# A minibinder for a PAS domain surface

The surface this binder covers runs from a helical stretch, across a largely hydrophobic patch, to strands bearing both nonpolar and charged side chains. It belongs to a PAS domain-containing protein from an unclassified Trichocoleus. All structures and outcomes here come from computation, and none from experiment.

Target sequence: MMTLQELTTTTDVPVLITDHQGFITFVNSAFQATFGWQSEEILGQPLTVVIPTSYHDSHHLGFARFTLTEQPTIMNHPLRLMAVTQDGREILSEHFITAEQQLGQWMFGAILRPLES

Starting binder, 71 residues: SKEEKVRKFLHFVLGGLYPGFNDPAFLEMLVREYAKKHGLEEEAEKILEIIKKNDGKYSEISDAIMDLLEQ

The binder's first helix lies against target Ser54, Tyr55 and Ser58, and the following loop reaches target His59, Leu81 and Ile97. Its second helix covers target Leu61 and Arg65, while its fourth meets target Arg80. Each design is made from, and compared with, the parent sequence, meaning the best one so far. Replacements carry forward only where stated.

## The first helix and the adjoining loop

Q: What does p.His11Arg do in the binder's first helix?

A: It is predicted to be helpful, and it enters the parent sequence. Like histidine, arginine lies against target Ser54 and Tyr55 and hydrogen-bonds to the serine. Its long, positive side chain also forms a salt bridge with target Glu90, a likely source of the gain. Elsewhere, binder Glu70 pairs with target Arg80, and the binder's loop sheds some contacts.

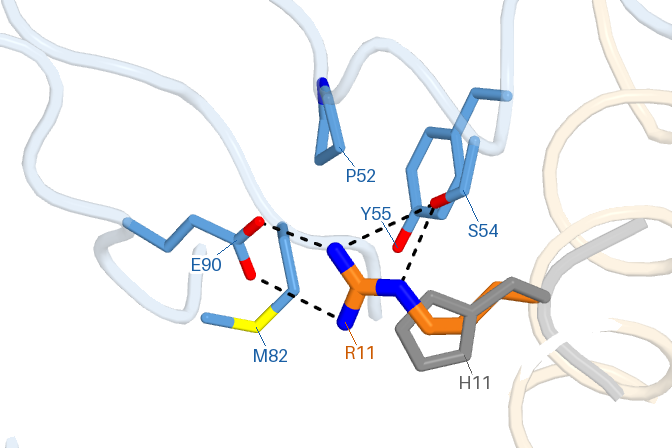
The replacement p.His11Arg, with the old side chain gray, the new one orange, and target residues including Ser54, Tyr55 and Glu90 blue. Throughout, dashed lines are the polar contacts of just the one model drawn; the text follows the consensus of the predictions, so the two can differ.

Q: How does p.Tyr18Ile fare in the loop?

A: This design is predicted to be harmless, with no real gain either. Isoleucine gives up tyrosine's hydrogen bond to target His95 and its contacts with target Phe63 and Ile97. It still touches target Ile51, His59 and Leu81 and adds Tyr55, so nonpolar packing may make up the difference.

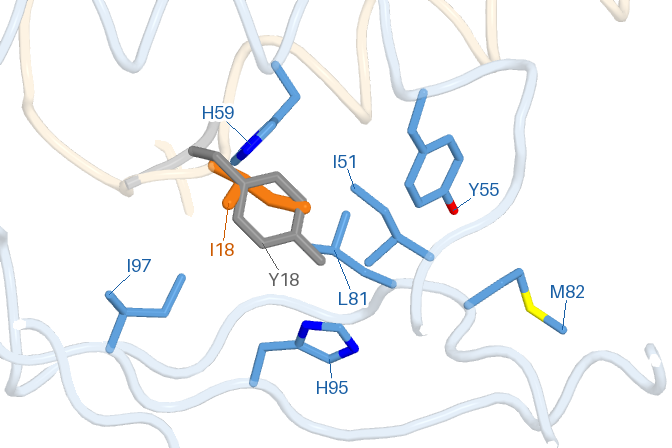
The replacement p.Tyr18Ile among target Ile51, Tyr55, His59, Leu81 and His95.

Q: What follows from p.Arg11Tyr + p.Ser59Gln, in the first and fourth helices?

A: The pair is predicted to be very harmful. Binder Tyr11 stays against target Ser54 and Tyr55 but loses arginine's hydrogen bond and salt bridge. Binder Gln59 rests on target Pro78 and Arg80, where serine only grazed the surface. The backbone hydrogen bond between binder Gly15 and target His59 disappears, as do the contacts of binder Met66 and Asp67 with target Arg80. The lost charge may matter, but either replacement could be responsible.

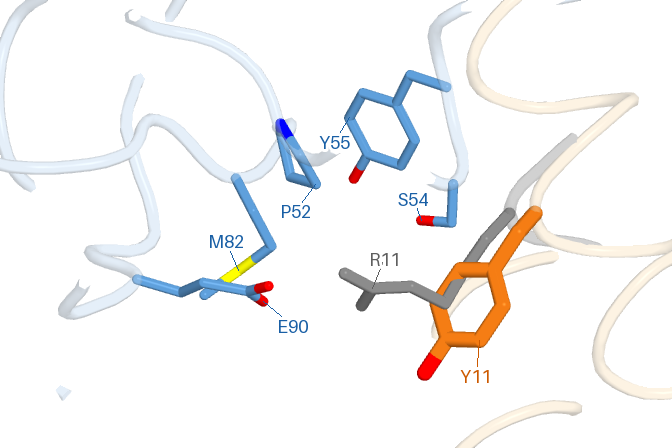
The replacement p.Arg11Tyr beside target Ser54, Tyr55 and Glu90.

Q: What if the first helix and loop trade side chains, as in p.Leu14Tyr + p.Tyr18Leu?

A: A strongly harmful effect is predicted. Binder Tyr14 touches target Tyr55 and Leu81, as leucine did, while binder Leu18 retains only target His59 and Leu81. The hydrogen bond to target His95 goes, but isoleucine lost that without penalty. Sparser packing at binder position 18 or extra bulk at 14 seems a likelier cause, and this design cannot separate them.

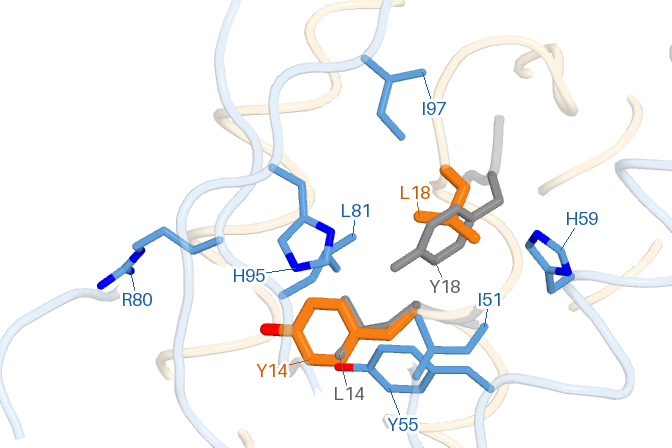
The replacements p.Leu14Tyr + p.Tyr18Leu with target Ile51, Tyr55, His59 and Leu81.

## The rim of the interface

Q: How do p.Gly20Asn + p.Glu33Lys, in the loop and second helix, affect the design?

A: Together they are predicted to be harmful. Binder residue 20 only skims the area around target Met75 and Leu79 in either form, and binder residue 33 never holds a lasting contact. Binder Glu70 loses its salt bridge to target Arg80, but the contacts otherwise explain little. Glycine may permit a loop shape that asparagine disfavors.

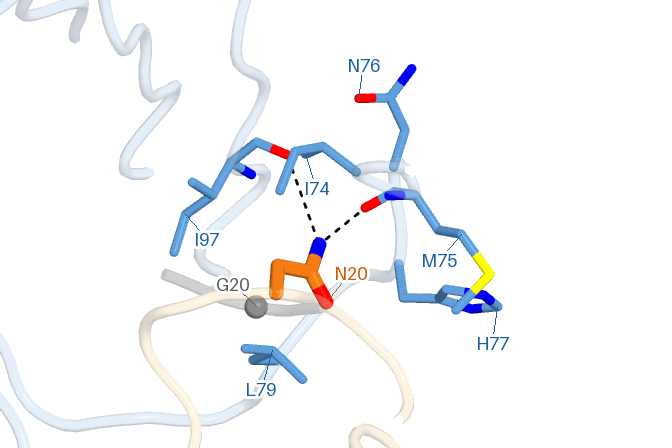
The replacement p.Gly20Asn near target Ile74, Met75 and Leu79.

Q: What comes of p.Tyr58Leu in the fourth helix?

A: Leucine here is predicted to be harmful. Both side chains merely brush target Leu79, so the contacts do not account for the result.

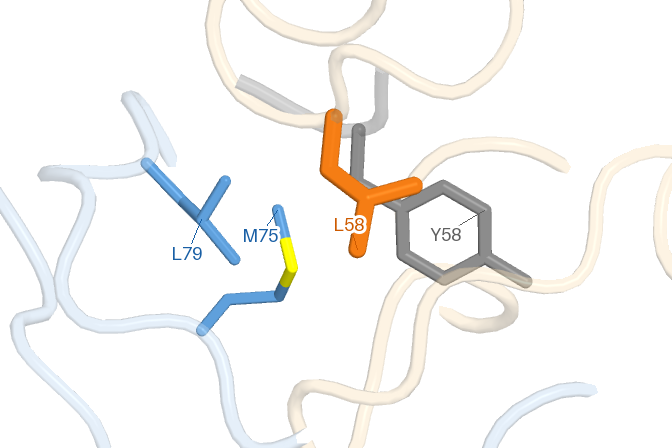
The replacement p.Tyr58Leu near target Met75 and Leu79.

## Charged residues on the target's strands

Q: What happens with p.Arg11Met in the first helix?

A: It is predicted to be severely harmful. The binder can no longer be placed reliably, so its new contacts are unknown. Methionine is long and flexible but cannot form arginine's salt bridge with target Glu90. The starting histidine lacked that bridge too, so having a polar group to bond with target Ser54 may also matter.

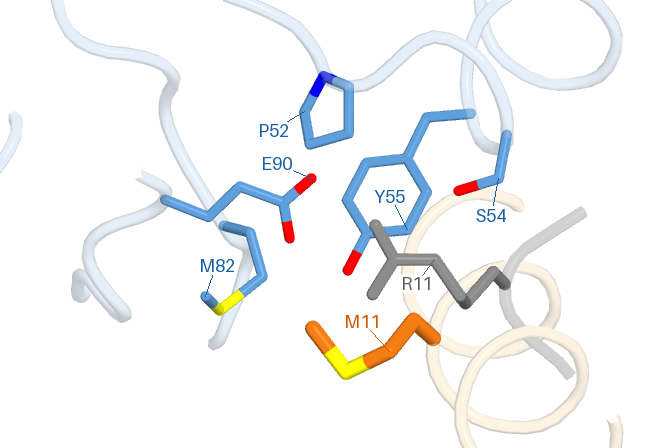
The replacement p.Arg11Met with target Ser54, Tyr55 and Glu90.

Q: And p.Asp63Gln in the fourth helix?

A: This too is predicted to be very harmful, and it leaves the binder's position uncertain. In the parent sequence, binder Asp63 forms a salt bridge with target Arg80. Glutamine is longer and uncharged, which suggests that the negative charge helps hold this helix against the target.

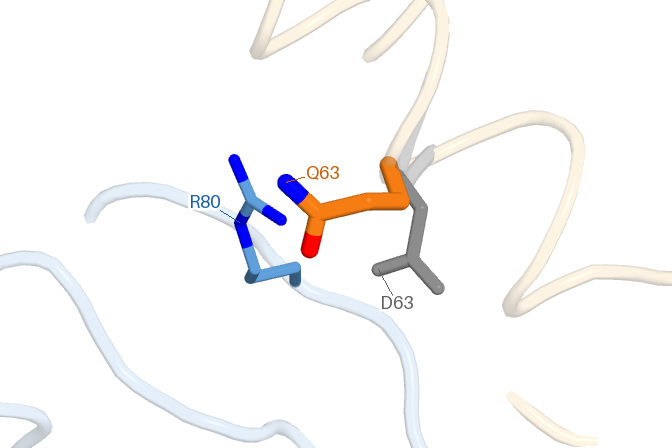
The p.Asp63Gln variant laid onto the earlier design's pose, beside target Arg80.

## The loop and the target's helical face

Q: What is the effect of p.Pro19Tyr in the loop?

A: The replacement is predicted to be harmful. Proline sits against target Phe63, Phe66 and Phe108. Tyrosine keeps the first of these, touches target His59 and Gly62, and hydrogen-bonds to that histidine. Meanwhile, binder Gly15 loses its backbone bond to target His59. Proline's rigid ring may both fit the aromatic patch and help position the nearby backbone.

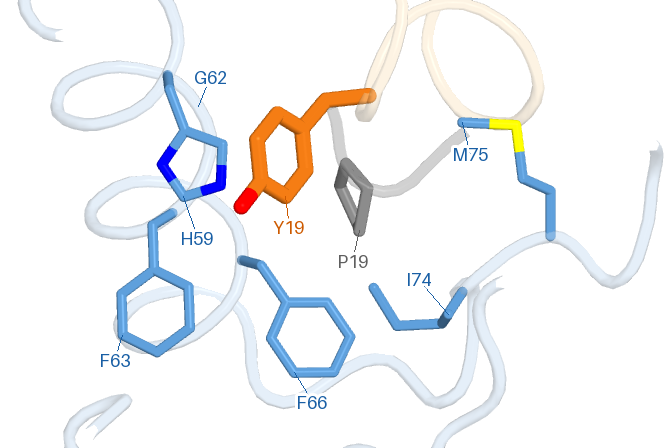
The replacement p.Pro19Tyr near target His59, Gly62, Phe63 and Phe66, with the old binder laid onto the new pose.

Q: How about p.Pro19Asn + p.Leu30Val, in the loop and second helix?

A: The prediction is again harmful. Binder Asn19 leaves the target's phenylalanines and touches only its Gly62. Binder Val30 still meets target Leu61, although binder Phe26 loses target Leu61 and Gly62. The bond between binder Gly15 and target His59 vanishes once more, which fits a structural role for proline, though valine may share the blame.

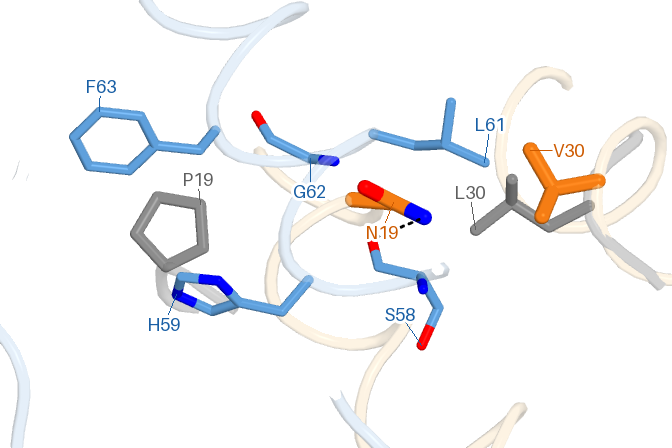
The replacements p.Pro19Asn + p.Leu30Val near target His59, Leu61 and Gly62, with the old binder laid onto the new pose.

Q: What does p.Asp23Arg do further along the loop?

A: Reversing this charge is predicted to be harmful. Aspartate forms a salt bridge with target Arg65, whereas arginine puts a second positive charge beside it. A new hydrogen bond to target Gln71 apparently cannot offset the lost attraction and likely repulsion.

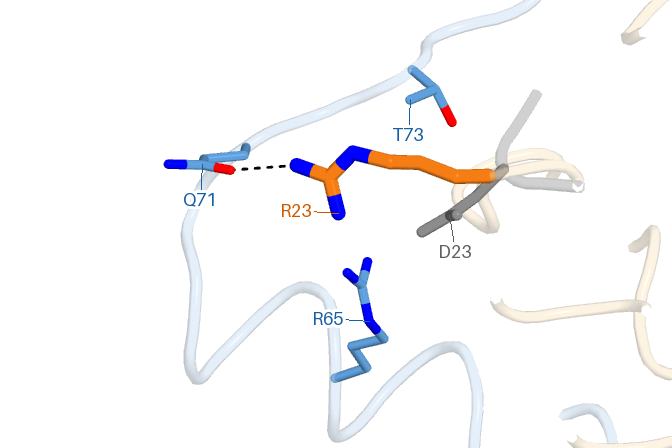
The replacement p.Asp23Arg with target Arg65, Gln71 and Thr73.

## Around target Tyr55, Arg80 and Leu81

Q: How do p.Phe12Tyr + p.Leu14Gln fare in the first helix?

A: They are predicted to be helpful, and both join Arg11 in the parent sequence. Binder Tyr12 keeps the packing and backbone hydrogen bond with target Ser58 and adds contact with target Asp57. Binder Gln14 lies against target Tyr55 and Leu81, as leucine did, and also hydrogen-bonds to that tyrosine. Binder Arg11 now reaches target Pro52, and binder Met66 reaches target Leu81 and Leu92. Adding polar groups while preserving packing seems to suit this partly polar surface, though neither replacement can be credited alone.

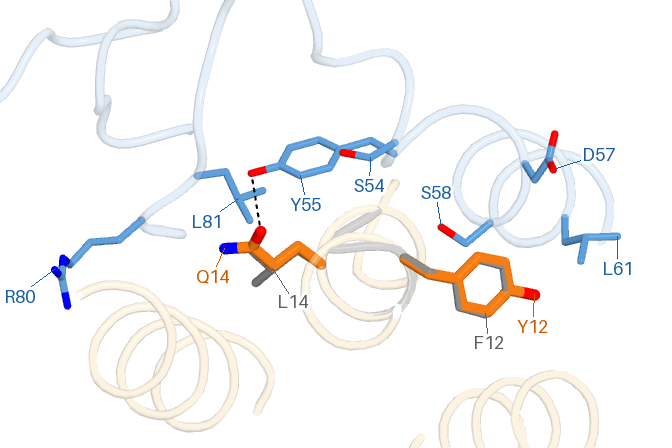
The replacements p.Phe12Tyr + p.Leu14Gln with target Tyr55, Asp57, Ser58 and Leu81.

Q: What results from p.Gln14Ala + p.Asp23Gly, in the first helix and loop?

A: Trimming both side chains is predicted to be highly harmful. Binder Ala14 still touches target Tyr55 but loses the hydrogen bond to it and the contact with target Leu81. Binder Gly23 has nothing to pair with target Arg65. Losses at two separate sites probably add up, although their shares are unknown.

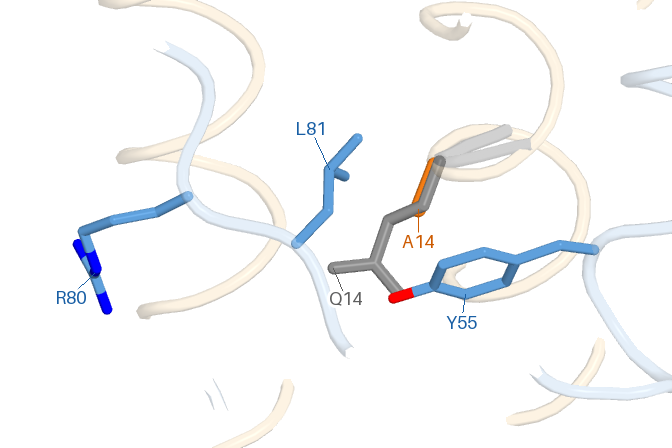
The replacement p.Gln14Ala beside target Tyr55, Arg80 and Leu81.

Q: What do p.Ser62Glu + p.Met66Ile do in the fourth helix?

A: This design is predicted to be very harmful. Binder Glu62 keeps serine's contact with target Leu79 and its hydrogen bond to the backbone of target Arg80, and it gains a salt bridge with that arginine. Binder Ile66, however, touches only target Arg80, whereas methionine also covered target Leu81, Met82 and Leu92. Binder Arg11, Gln14 and Tyr18 lose contacts too. The shorter reach of branched isoleucine may outweigh the new charge pair, but glutamate could also fit poorly.

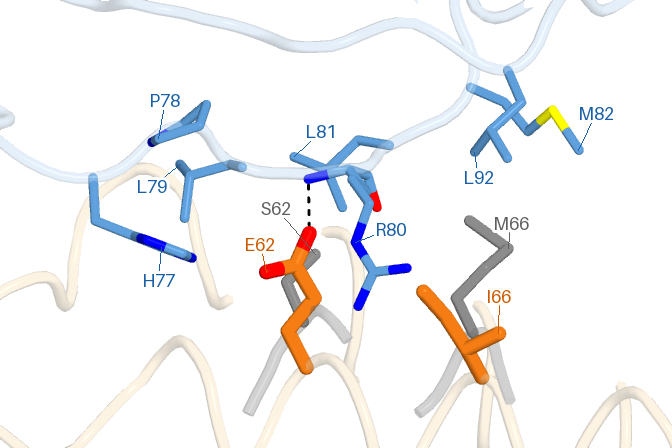
The replacements p.Ser62Glu + p.Met66Ile with target Leu79, Arg80, Leu81, Met82 and Leu92.

Q: How does p.Tyr18Ile behave in the loop now that the binder carries Tyr12 and Gln14?

A: It is again predicted to be harmless, and the parent sequence keeps tyrosine. Isoleucine holds on to target Tyr55, His59 and Leu81 and gains Ile51, while losing target Phe63, Ile97 and the His95 hydrogen bond. The same outcome in both backgrounds suggests that suitable packing can stand in for that bond.

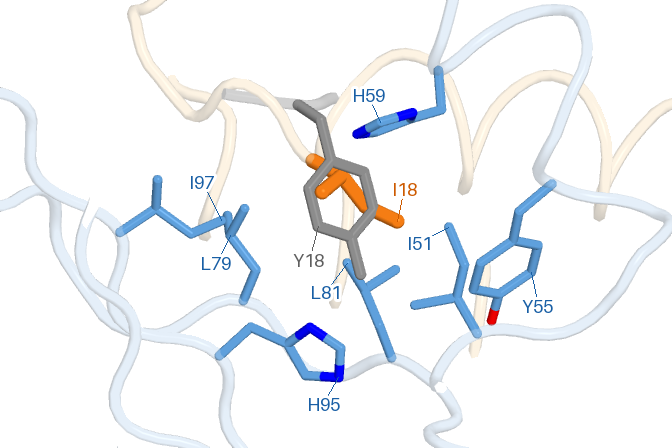
The replacement p.Tyr18Ile with target Ile51, Tyr55, His59, Leu81, His95 and Ile97.

Q: What happens with p.Asp63Ser in the fourth helix?

A: Serine is predicted to be harmful. It hardly reaches target Arg80, and the salt bridge is gone. New contacts of binder Ser59 with target Pro78 and binder Ser62 with target Arg80 do not appear to compensate. Both neutral replacements at binder position 63 fall short of aspartate, pointing to charge as the useful feature.

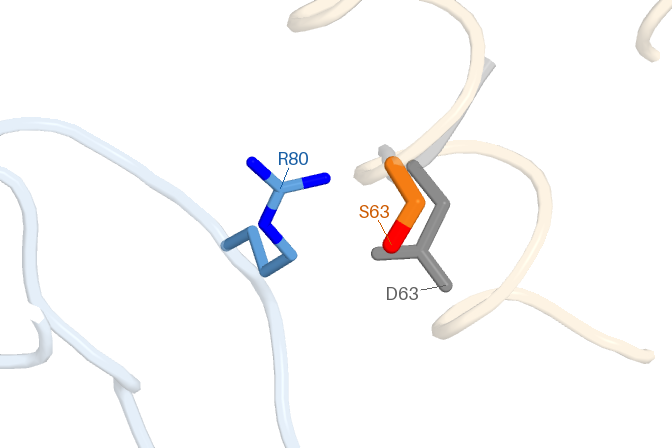
The replacement p.Asp63Ser beside target Arg80.

## The whole interface

The best design carries p.His11Arg + p.Phe12Tyr + p.Leu14Gln. It is predicted to be far better than the starting binder, and its interface is modelled with confidence.

Final sequence: SKEEKVRKFLRYVQGGLYPGFNDPAFLEMLVREYAKKHGLEEEAEKILEIIKKNDGKYSEISDAIMDLLEQ

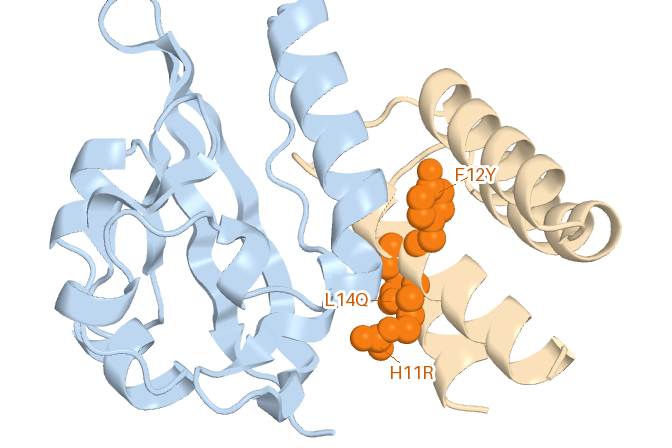
The whole final complex, with the target pale blue, the binder pale orange, and side chains that differ from the start as orange spheres.

In the binder's first helix, the predictions favor arginine at position 11, reaching both Ser54 and Glu90 of the target. They favor binder Tyr12 and Gln14 as a pair, combining packing with polar contacts around target Tyr55 and Ser58. In the binder's loop, they accept tyrosine or isoleucine at 18 against the hydrophobic patch, and prefer proline at 19 and aspartate at 23, opposite target Arg65. In its fourth helix, they favor tyrosine at 58 and aspartate at 63, the latter facing target Arg80. Less certainly, they support binder Ser62 together with a long, flexible Met66 over the target's strands.

The predictions argue against neutralizing binder positions 11 or 63, placing a positive charge beside target Arg65, or disturbing the backbone bond between binder Gly15 and target His59. They favor new hydrogen bonds and salt bridges where the replaced residue's existing contacts are preserved.